# Shaping a minibinder for a EutP/PduV family protein

A proline, the second of an adjacent pair in a surface loop, is the landmark of this site on a EutP/PduV family microcompartment system protein from Enterococcaceae. A cysteine follows it, and nearby helices supply leucines, a tyrosine and several arginines.

The target sequence is: MKRVILIGETGSGKTTLMQLLNEWEIKYHKTQQVYFTDNVIDTPGEFLENRFYYNALVSSAVGADCIALVQSITNRQNYFPPCFSSRFTKPMIGIITKTDLNYDQADLDLAEKRLRLAGAKKVFSLSTVNQEGVSALKNFLLTKDF

The 67-residue helical minibinder starts as: SKLEKIKKEIRDDFDKLIKNGGDEDEFLDFAKYFAKKYKDEDSDIIFEIYKLQNELSDEFLEILRNQ

Folding the sequences together gives this model.
Amino acid sequence: MKRVILIGETGSGKTTLMQLLNEWEIKYHKTQQVYFTDNVIDTPGEFLENRFYYNALVSSAVGADCIALVQSITNRQNYFPPCFSSRFTKPMIGIITKTDLNYDQADLDLAEKRLRLAGAKKVFSLSTVNQEGVSALKNFLLTKDF
Amino acid sequence: SKLEKIKKEIRDDFDKLIKNGGDEDEFLDFAKYFAKKYKDEDSDIIFEIYKLQNELSDEFLEILRNQ
Repeated sequence: MKRVILIGETGSGKTTLMQLLNEWEIKYHKTQQVYFTDNVIDTPGEFLENRFYYNALVSSAVGADCIALVQSITNRQNYFPPCFSSRFTKPMIGIITKTDLNYDQADLDLAEKRLRLAGAKKVFSLSTVNQEGVSALKNFLLTKDF
Repeated sequence: SKLEKIKKEIRDDFDKLIKNGGDEDEFLDFAKYFAKKYKDEDSDIIFEIYKLQNELSDEFLEILRNQ
């Protein structure tokens, strides 16, 4: 199972996603009779909003197997610079949240393209409210394959 | 100011990239170049460079979408 660090702005739904994945991870480990410490690492959203924290993000990712950039479909601001993945030594994925809300295809396309320019190799779209799309992310996290 | 000179340099190179019909790989090389060139600057300057690069990413994507 992959250890993932979630990086995203305040209000991206990152904390709710972390809680959902942690609950699933606990249940999964109990069925495998193995318990690992926290495989989902949350970061304060202000780390992206404050210029002094960028190196702290890099340090926080050292213990992870992959980096997940989390962006709400409703957020119009781009927080992830192009080639953001070059700051990290681990593979990067993108997660678009709040897809249960109203959006058009252009919003989804823009969110995906921003994440890919930042260096995300895979992009998942999901809602933690109705859990649509969450199974694809869970399946990706169960293996060590990228 | 130092920051304004840096921003002008980045904008001018971006404008050349667009004029020459640069693709996504060339845009990413452009972004890497400036991130490396100014990696040792004051954190205020580095943050403003990232903000500019975010704005240029959106501009680049809009240009591609209209082609």

The binder's second and third helices meet the target around that proline, P82. Each variant makes one change to the parent sequence, meaning the best design so far. All structures and shifts in binding described here come from computation, not from experiment.

## 1. F27M

Can a flexible methionine stand in for the phenylalanine at binder position 27, in the second helix? F27M is predicted to bind more weakly. The parent's ring rests against target P82 and L117, whereas the variant cannot be placed reliably on the target. Aromatic faces pair well with proline rings, so hydrophobicity alone may not be enough here.

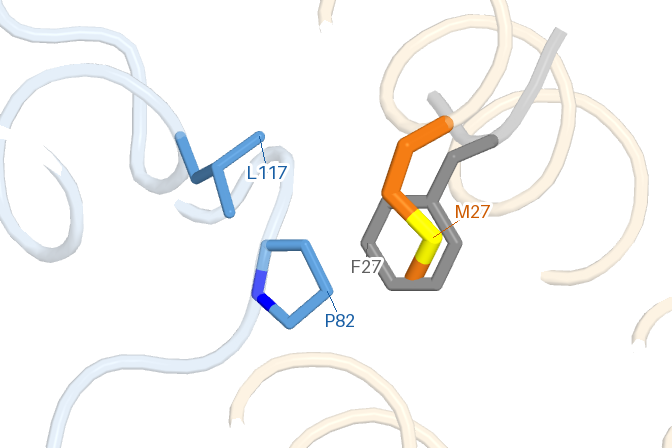
Binder change F27M is shown beside target P82 and L117, with the old side chain in gray, the new one in orange and target residues in blue. Dashes in these pictures mark polar contacts in a single prediction; some don't hold up in repeat predictions, and the text doesn't count them.

## 2. N54L

What happens when the binder's N54, in the third helix, becomes a similarly sized but nonpolar leucine? Predicted binding is essentially unchanged with N54L, and the parent sequence stays. The asparagine hydrogen-bonds to the backbone of target N78, while the leucine lies against target N78, F80 and P81. The added packing may roughly repay the lost bond.

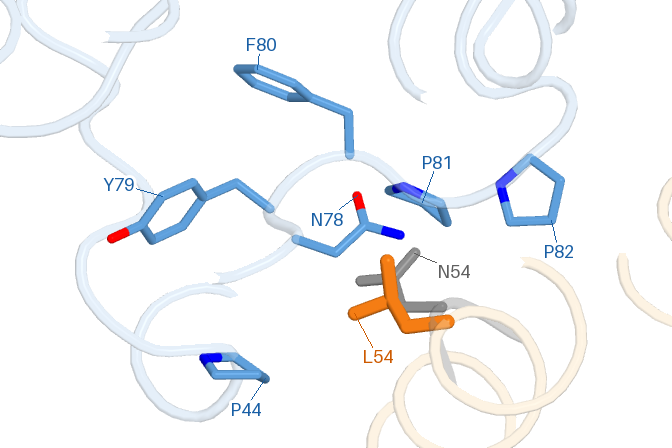
Binder change N54L is shown with target P44 and the loop from N78 to P82.

## 3. N54M

How does the longer, unbranched methionine fare at the same position? N54M brings a predicted gain and joins the parent sequence. The methionine reaches target L48 as well as N78, Y79, F80 and P81, and its backbone hydrogen-bonds to N78. Binder D58 gives up its own hydrogen bond to target N78, but the broader fit, which leucine does not achieve, seems to outweigh that cost.

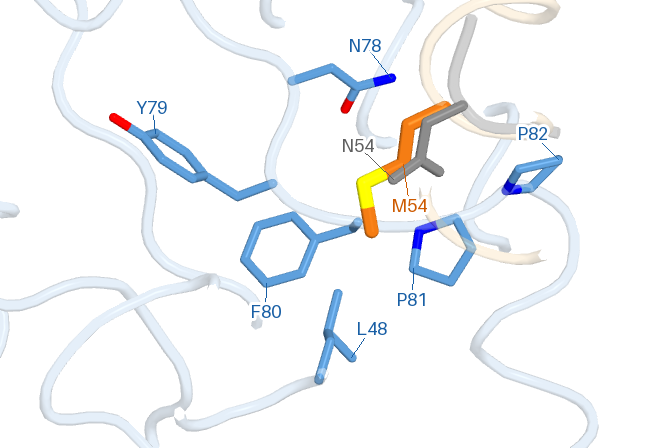
Binder change N54M is shown with target L48 and the loop from N78 to P82.

## 4. Q53L

Does a nonpolar side chain suit the neighboring binder position, Q53? Predicted affinity decreases with Q53L. Leucine touches target P82 just as glutamine does, so the differences lie elsewhere. Binder E24 gains a salt bridge to target K113, binder S57 meets target P82, and binder D58 regains its bond to target N78. Meanwhile the backbone of binder M54 loses its bond to N78, which may signal a less favorable seating of the helix.

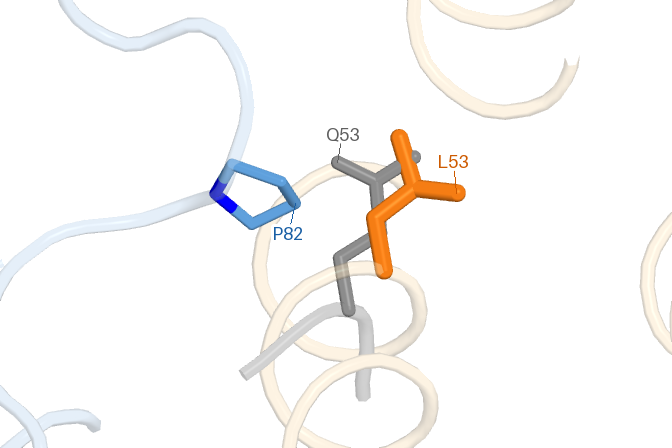
Binder change Q53L is shown next to target P82.

## 5. S57W

What if the small serine at binder position 57, in the third helix, becomes tryptophan? The result of S57W is a large predicted loss. The serine only grazes target N78, P82 and L117, which could be read as room to fill. Yet no dependable bound arrangement emerges with tryptophan, suggesting that the space is too tight for its double ring.

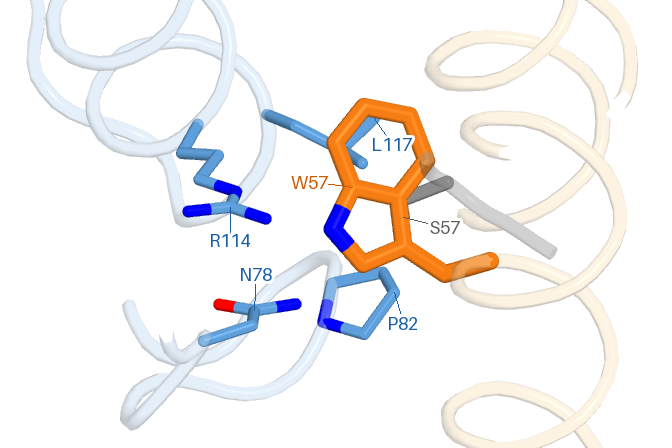
Binder change S57W is shown among target N78, P82, R114 and L117.

## 6. M54H

Can histidine take over from the binder's M54? M54H underperforms badly in silico. Methionine stretches across target L48 and the loop from N78 to P81, but the histidine variant finds no convincing position on the target. A rigid, polar ring probably cannot follow this surface, and it may also be harder to accommodate than the smaller asparagine.

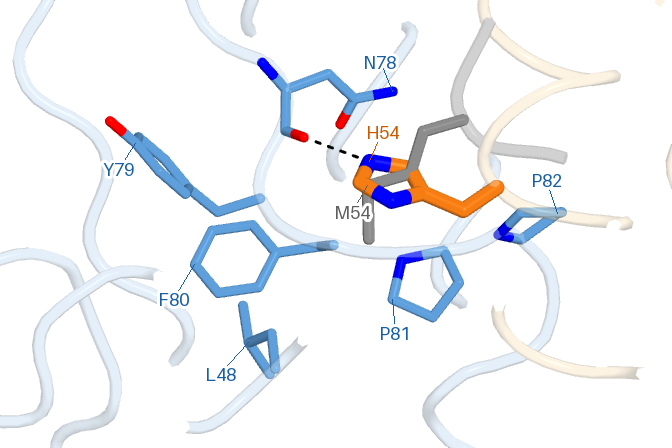
Binder change M54H is shown with target L48 and residues N78 through P82.

## 7. S57Q

How does glutamine, slimmer and more flexible than tryptophan, do at binder position 57? Predicted binding is reduced with S57Q. Unlike serine, the glutamine presses against target P82 and L117. Salt bridges form from binder E24 to target K113 and from binder D44 to target R51, but E24 leaves target L117. Together with the tryptophan result, this suggests that extra bulk here disturbs the fit even when it adds contacts.

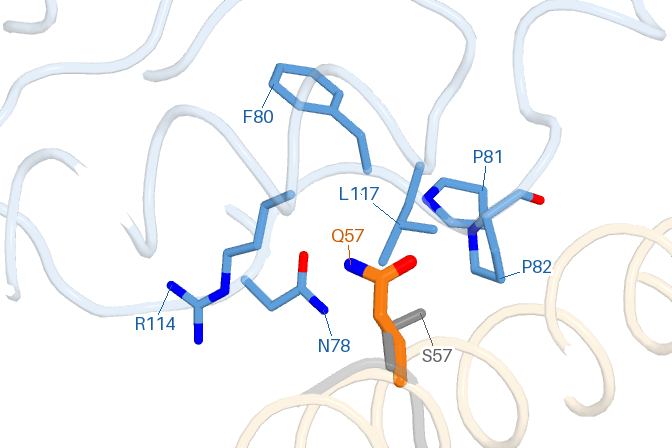
Binder change S57Q is shown with target N78, F80, P81, P82, R114 and L117.

## 8. Q53N

What comes of keeping the amide of binder Q53 while shortening its side chain by one carbon? Q53N gives a predicted loss. Contact with target P82 persists, binder S57 also settles against that proline, and binder D58 touches and hydrogen-bonds to target N78. As with leucine here, the backbone bond from binder M54 to target N78 disappears. Glutamine may therefore matter for how it positions the helix.

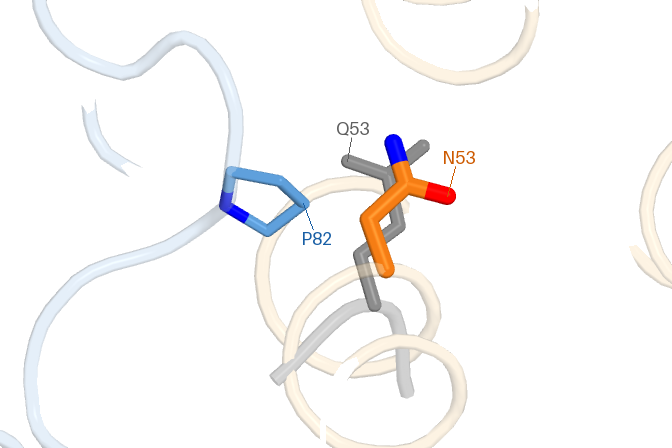
Binder change Q53N is shown beside target P82.

## 9. D58A

What is the effect of trimming the binder's D58, in the third helix, to alanine? Predicted affinity decreases sharply with D58A. The aspartate forms a salt bridge with target R114, and without it the binder has no trustworthy placement. Alanine offers neither charge nor reach, so the likely lesson is that this ion pair anchors its part of the helix.

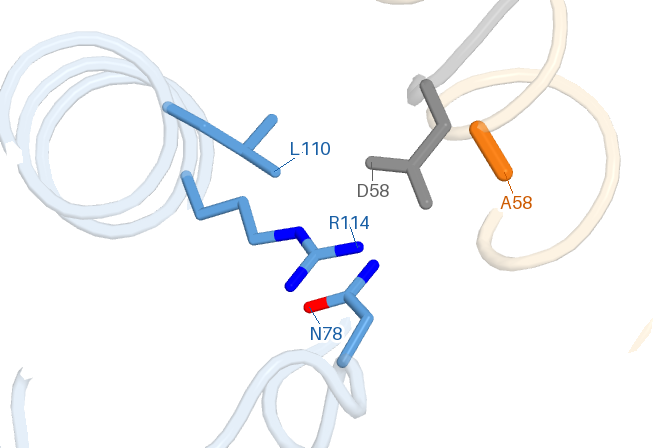
Binder change D58A is shown with target N78, L110 and R114.

## 10. F27I

Would a branched hydrophobic residue serve at binder position 27? F27I is predicted to bind far more weakly. Where phenylalanine spans target P82 and L117, isoleucine merely brushes L117. Binder D58 picks up a hydrogen bond to target N78, while the backbone of binder M54 loses its own. Isoleucine appears to lack the reach and flat face needed to cover the proline.

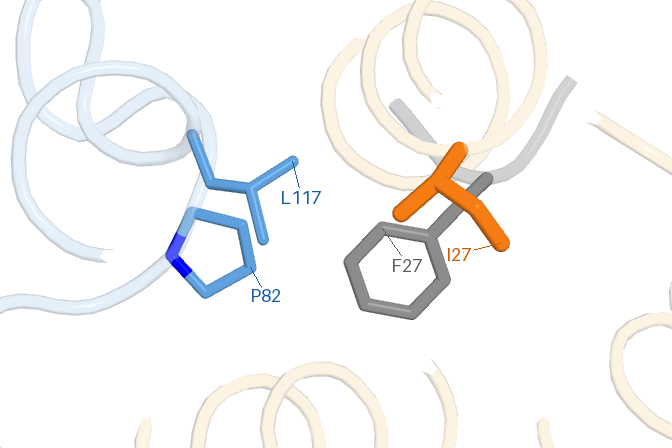
Binder change F27I is shown with target P82 and L117.

## 11. E41G

Does it matter if E41, in a loop of the binder, loses its side chain? E41G leaves predicted binding about the same and is not carried forward. The glutamate makes only glancing contact with target R51, and glycine has no consistent contact with the target. Binder S43 also parts from R51, so these loop contacts seem to contribute little.

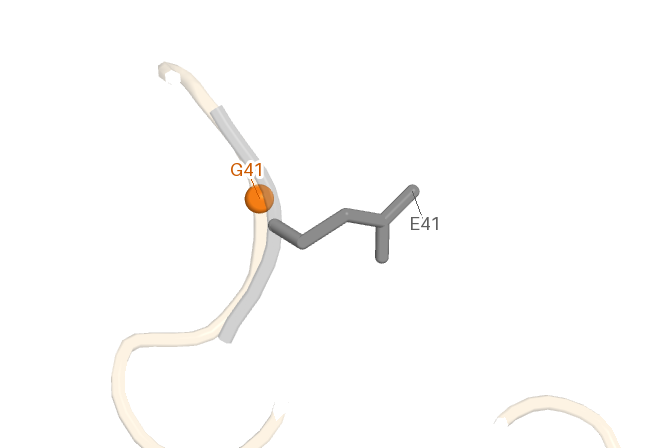
Binder change E41G is shown with no target residue near enough to draw.

## 12. Y50H

What does a smaller ring do in place of the binder's Y50, in the third helix? Y50H performs on a par with the parent sequence in silico, so tyrosine stays. Both side chains lie against target P81 and R87 and hydrogen-bond to R87. Histidine seems able to do the same job without adding anything.

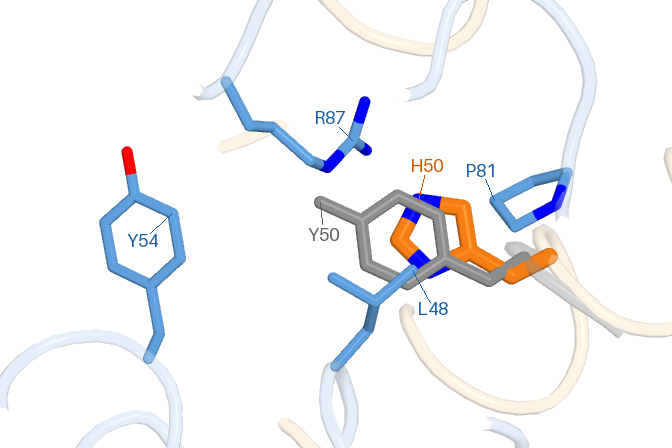
Binder change Y50H is shown with target L48, Y54, P81 and R87.

## 13. Y50D

What if binder position 50 trades its ring for a short, acidic side chain? Predicted binding is improved, and Y50D enters the parent sequence alongside N54M. The aspartate keeps contact with target P81, replaces the hydrogen bond to target R87 with a salt bridge, and both touches and hydrogen-bonds to target Y54.

Some packing is lost, as binder F47 and M54 leave target L48 and binder S43 leaves target R51. A carboxylate that suits both the arginine's charge and the tyrosine's hydroxyl is apparently worth more.

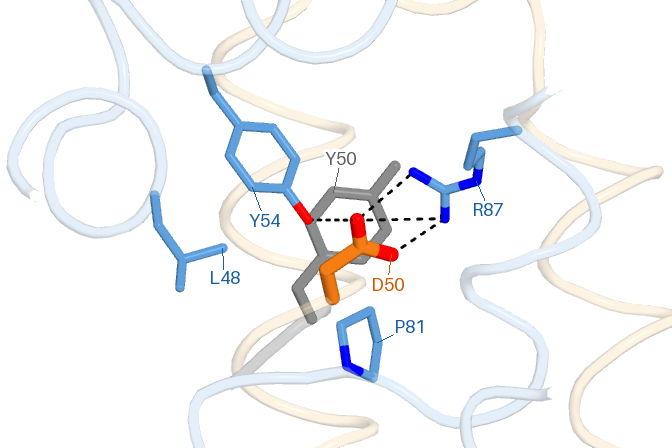
Binder change Y50D is shown among target L48, Y54, P81 and R87.

## 14. D50G

How does the binder respond when D50 becomes glycine? D50G produces a large predicted loss. The aspartate's links to target Y54, P81 and R87 vanish, leaving only a faint touch on target L48. Binder F47 also separates from target N50 and Y54, and binder M54 loses its backbone bond to target N78. The missing carboxylate is the likely cause, and glycine may also loosen the helix.

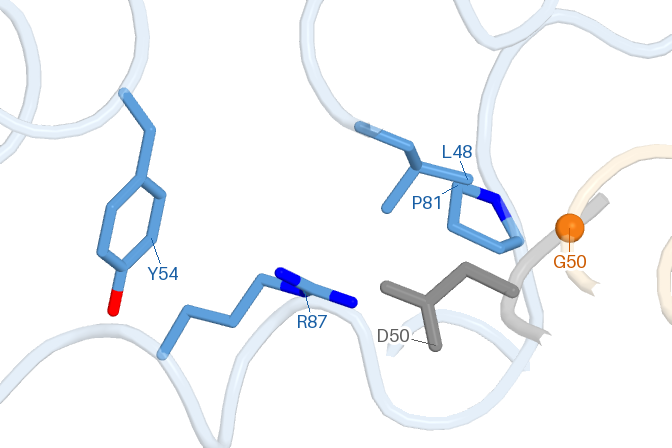
Binder change D50G is shown with target L48, Y54, P81 and R87.

## 15. F27R

Can arginine, with its long stem and flat, charged tip, replace the binder's F27? Predicted binding is greatly reduced with F27R. Arginine keeps contact with target L117 but not P82. Binder E24 shifts from target L117 to a salt bridge with K113, binder L28 leaves target C83, and the hydrogen bond to target N78 passes from binder M54 to D58. Like methionine and isoleucine, arginine points to a need for an aromatic ring here, and its charge probably suits this nonpolar patch poorly.

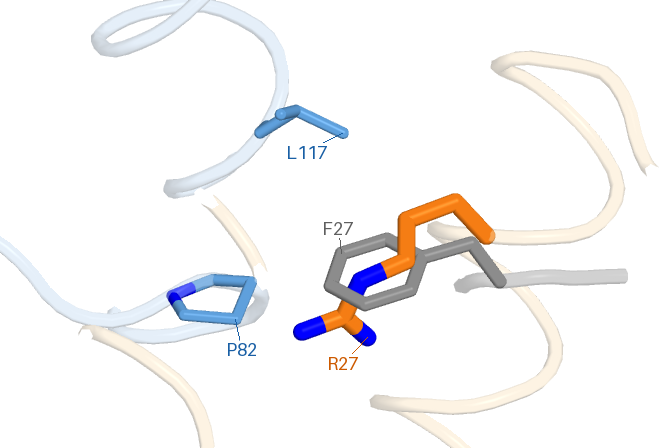
Binder change F27R is shown beside target P82 and L117.

## 16. D50T

Is threonine, small and polar but uncharged, a match for the binder's D50? D50T is predicted to bind much more weakly. Threonine still meets target P81, but it makes neither the salt bridge to target R87 nor the hydrogen bond to target Y54. The backbone bond from binder M54 to target N78 goes too. Tyrosine, histidine and aspartate all engage R87 while glycine and threonine do not, which may explain why those two fare so poorly.

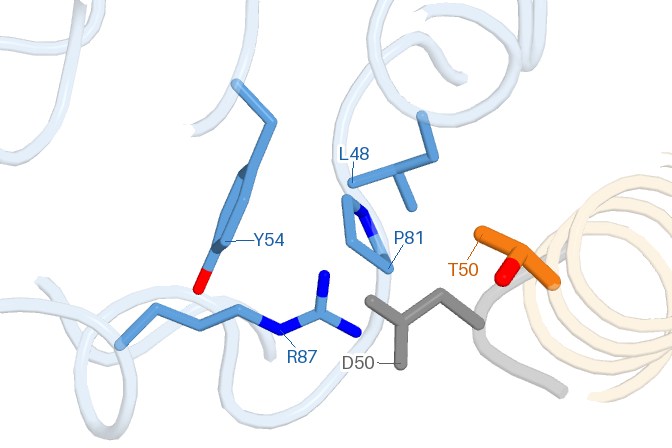
Binder change D50T is shown with target L48, Y54, P81 and R87.

## What this target wants from a binder

The best design carries Y50D/N54M. It far outperforms the starting design in silico, and its interface is modelled with confidence.

Its sequence is: SKLEKIKKEIRDDFDKLIKNGGDEDEFLDFAKYFAKKYKDEDSDIIFEIDKLQMELSDEFLEILRNQ

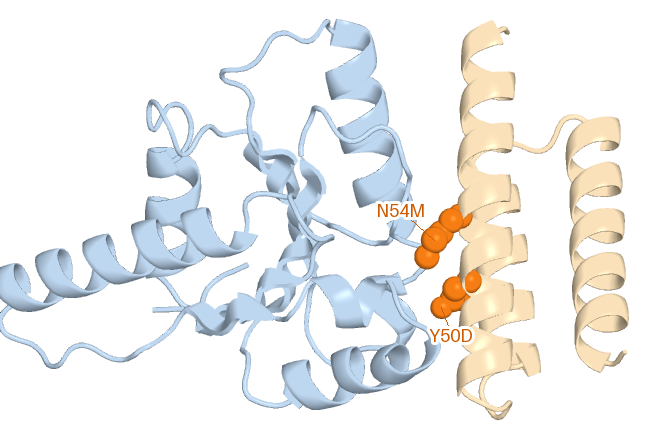
The whole final complex is shown with the target in pale blue, the binder in pale orange and the Y50D/N54M side chains as orange spheres.

The predictions favor a binder that covers the target's proline loop with well-fitted nonpolar side chains and meets the flanking arginines with acids. Phenylalanine at binder position 27 spans target P82 and L117, and a long, flexible methionine at 54 follows the target loop from N78 to P81. Aspartate at binder position 50 pairs with target R87 and Y54, while aspartate at 58 pairs with target R114. Binder E24, L28, A31, K32, F47 and L61 complete the modelled interface, though no variant tests them.

The predictions also favor keeping glutamine at binder position 53 and a small serine at 57, whereas the loop side chain at 41 appears dispensable. They weigh against giving up the ring at 27, placing glycine or threonine at 50, putting histidine at 54, adding bulk at 57 or removing the acid at 58.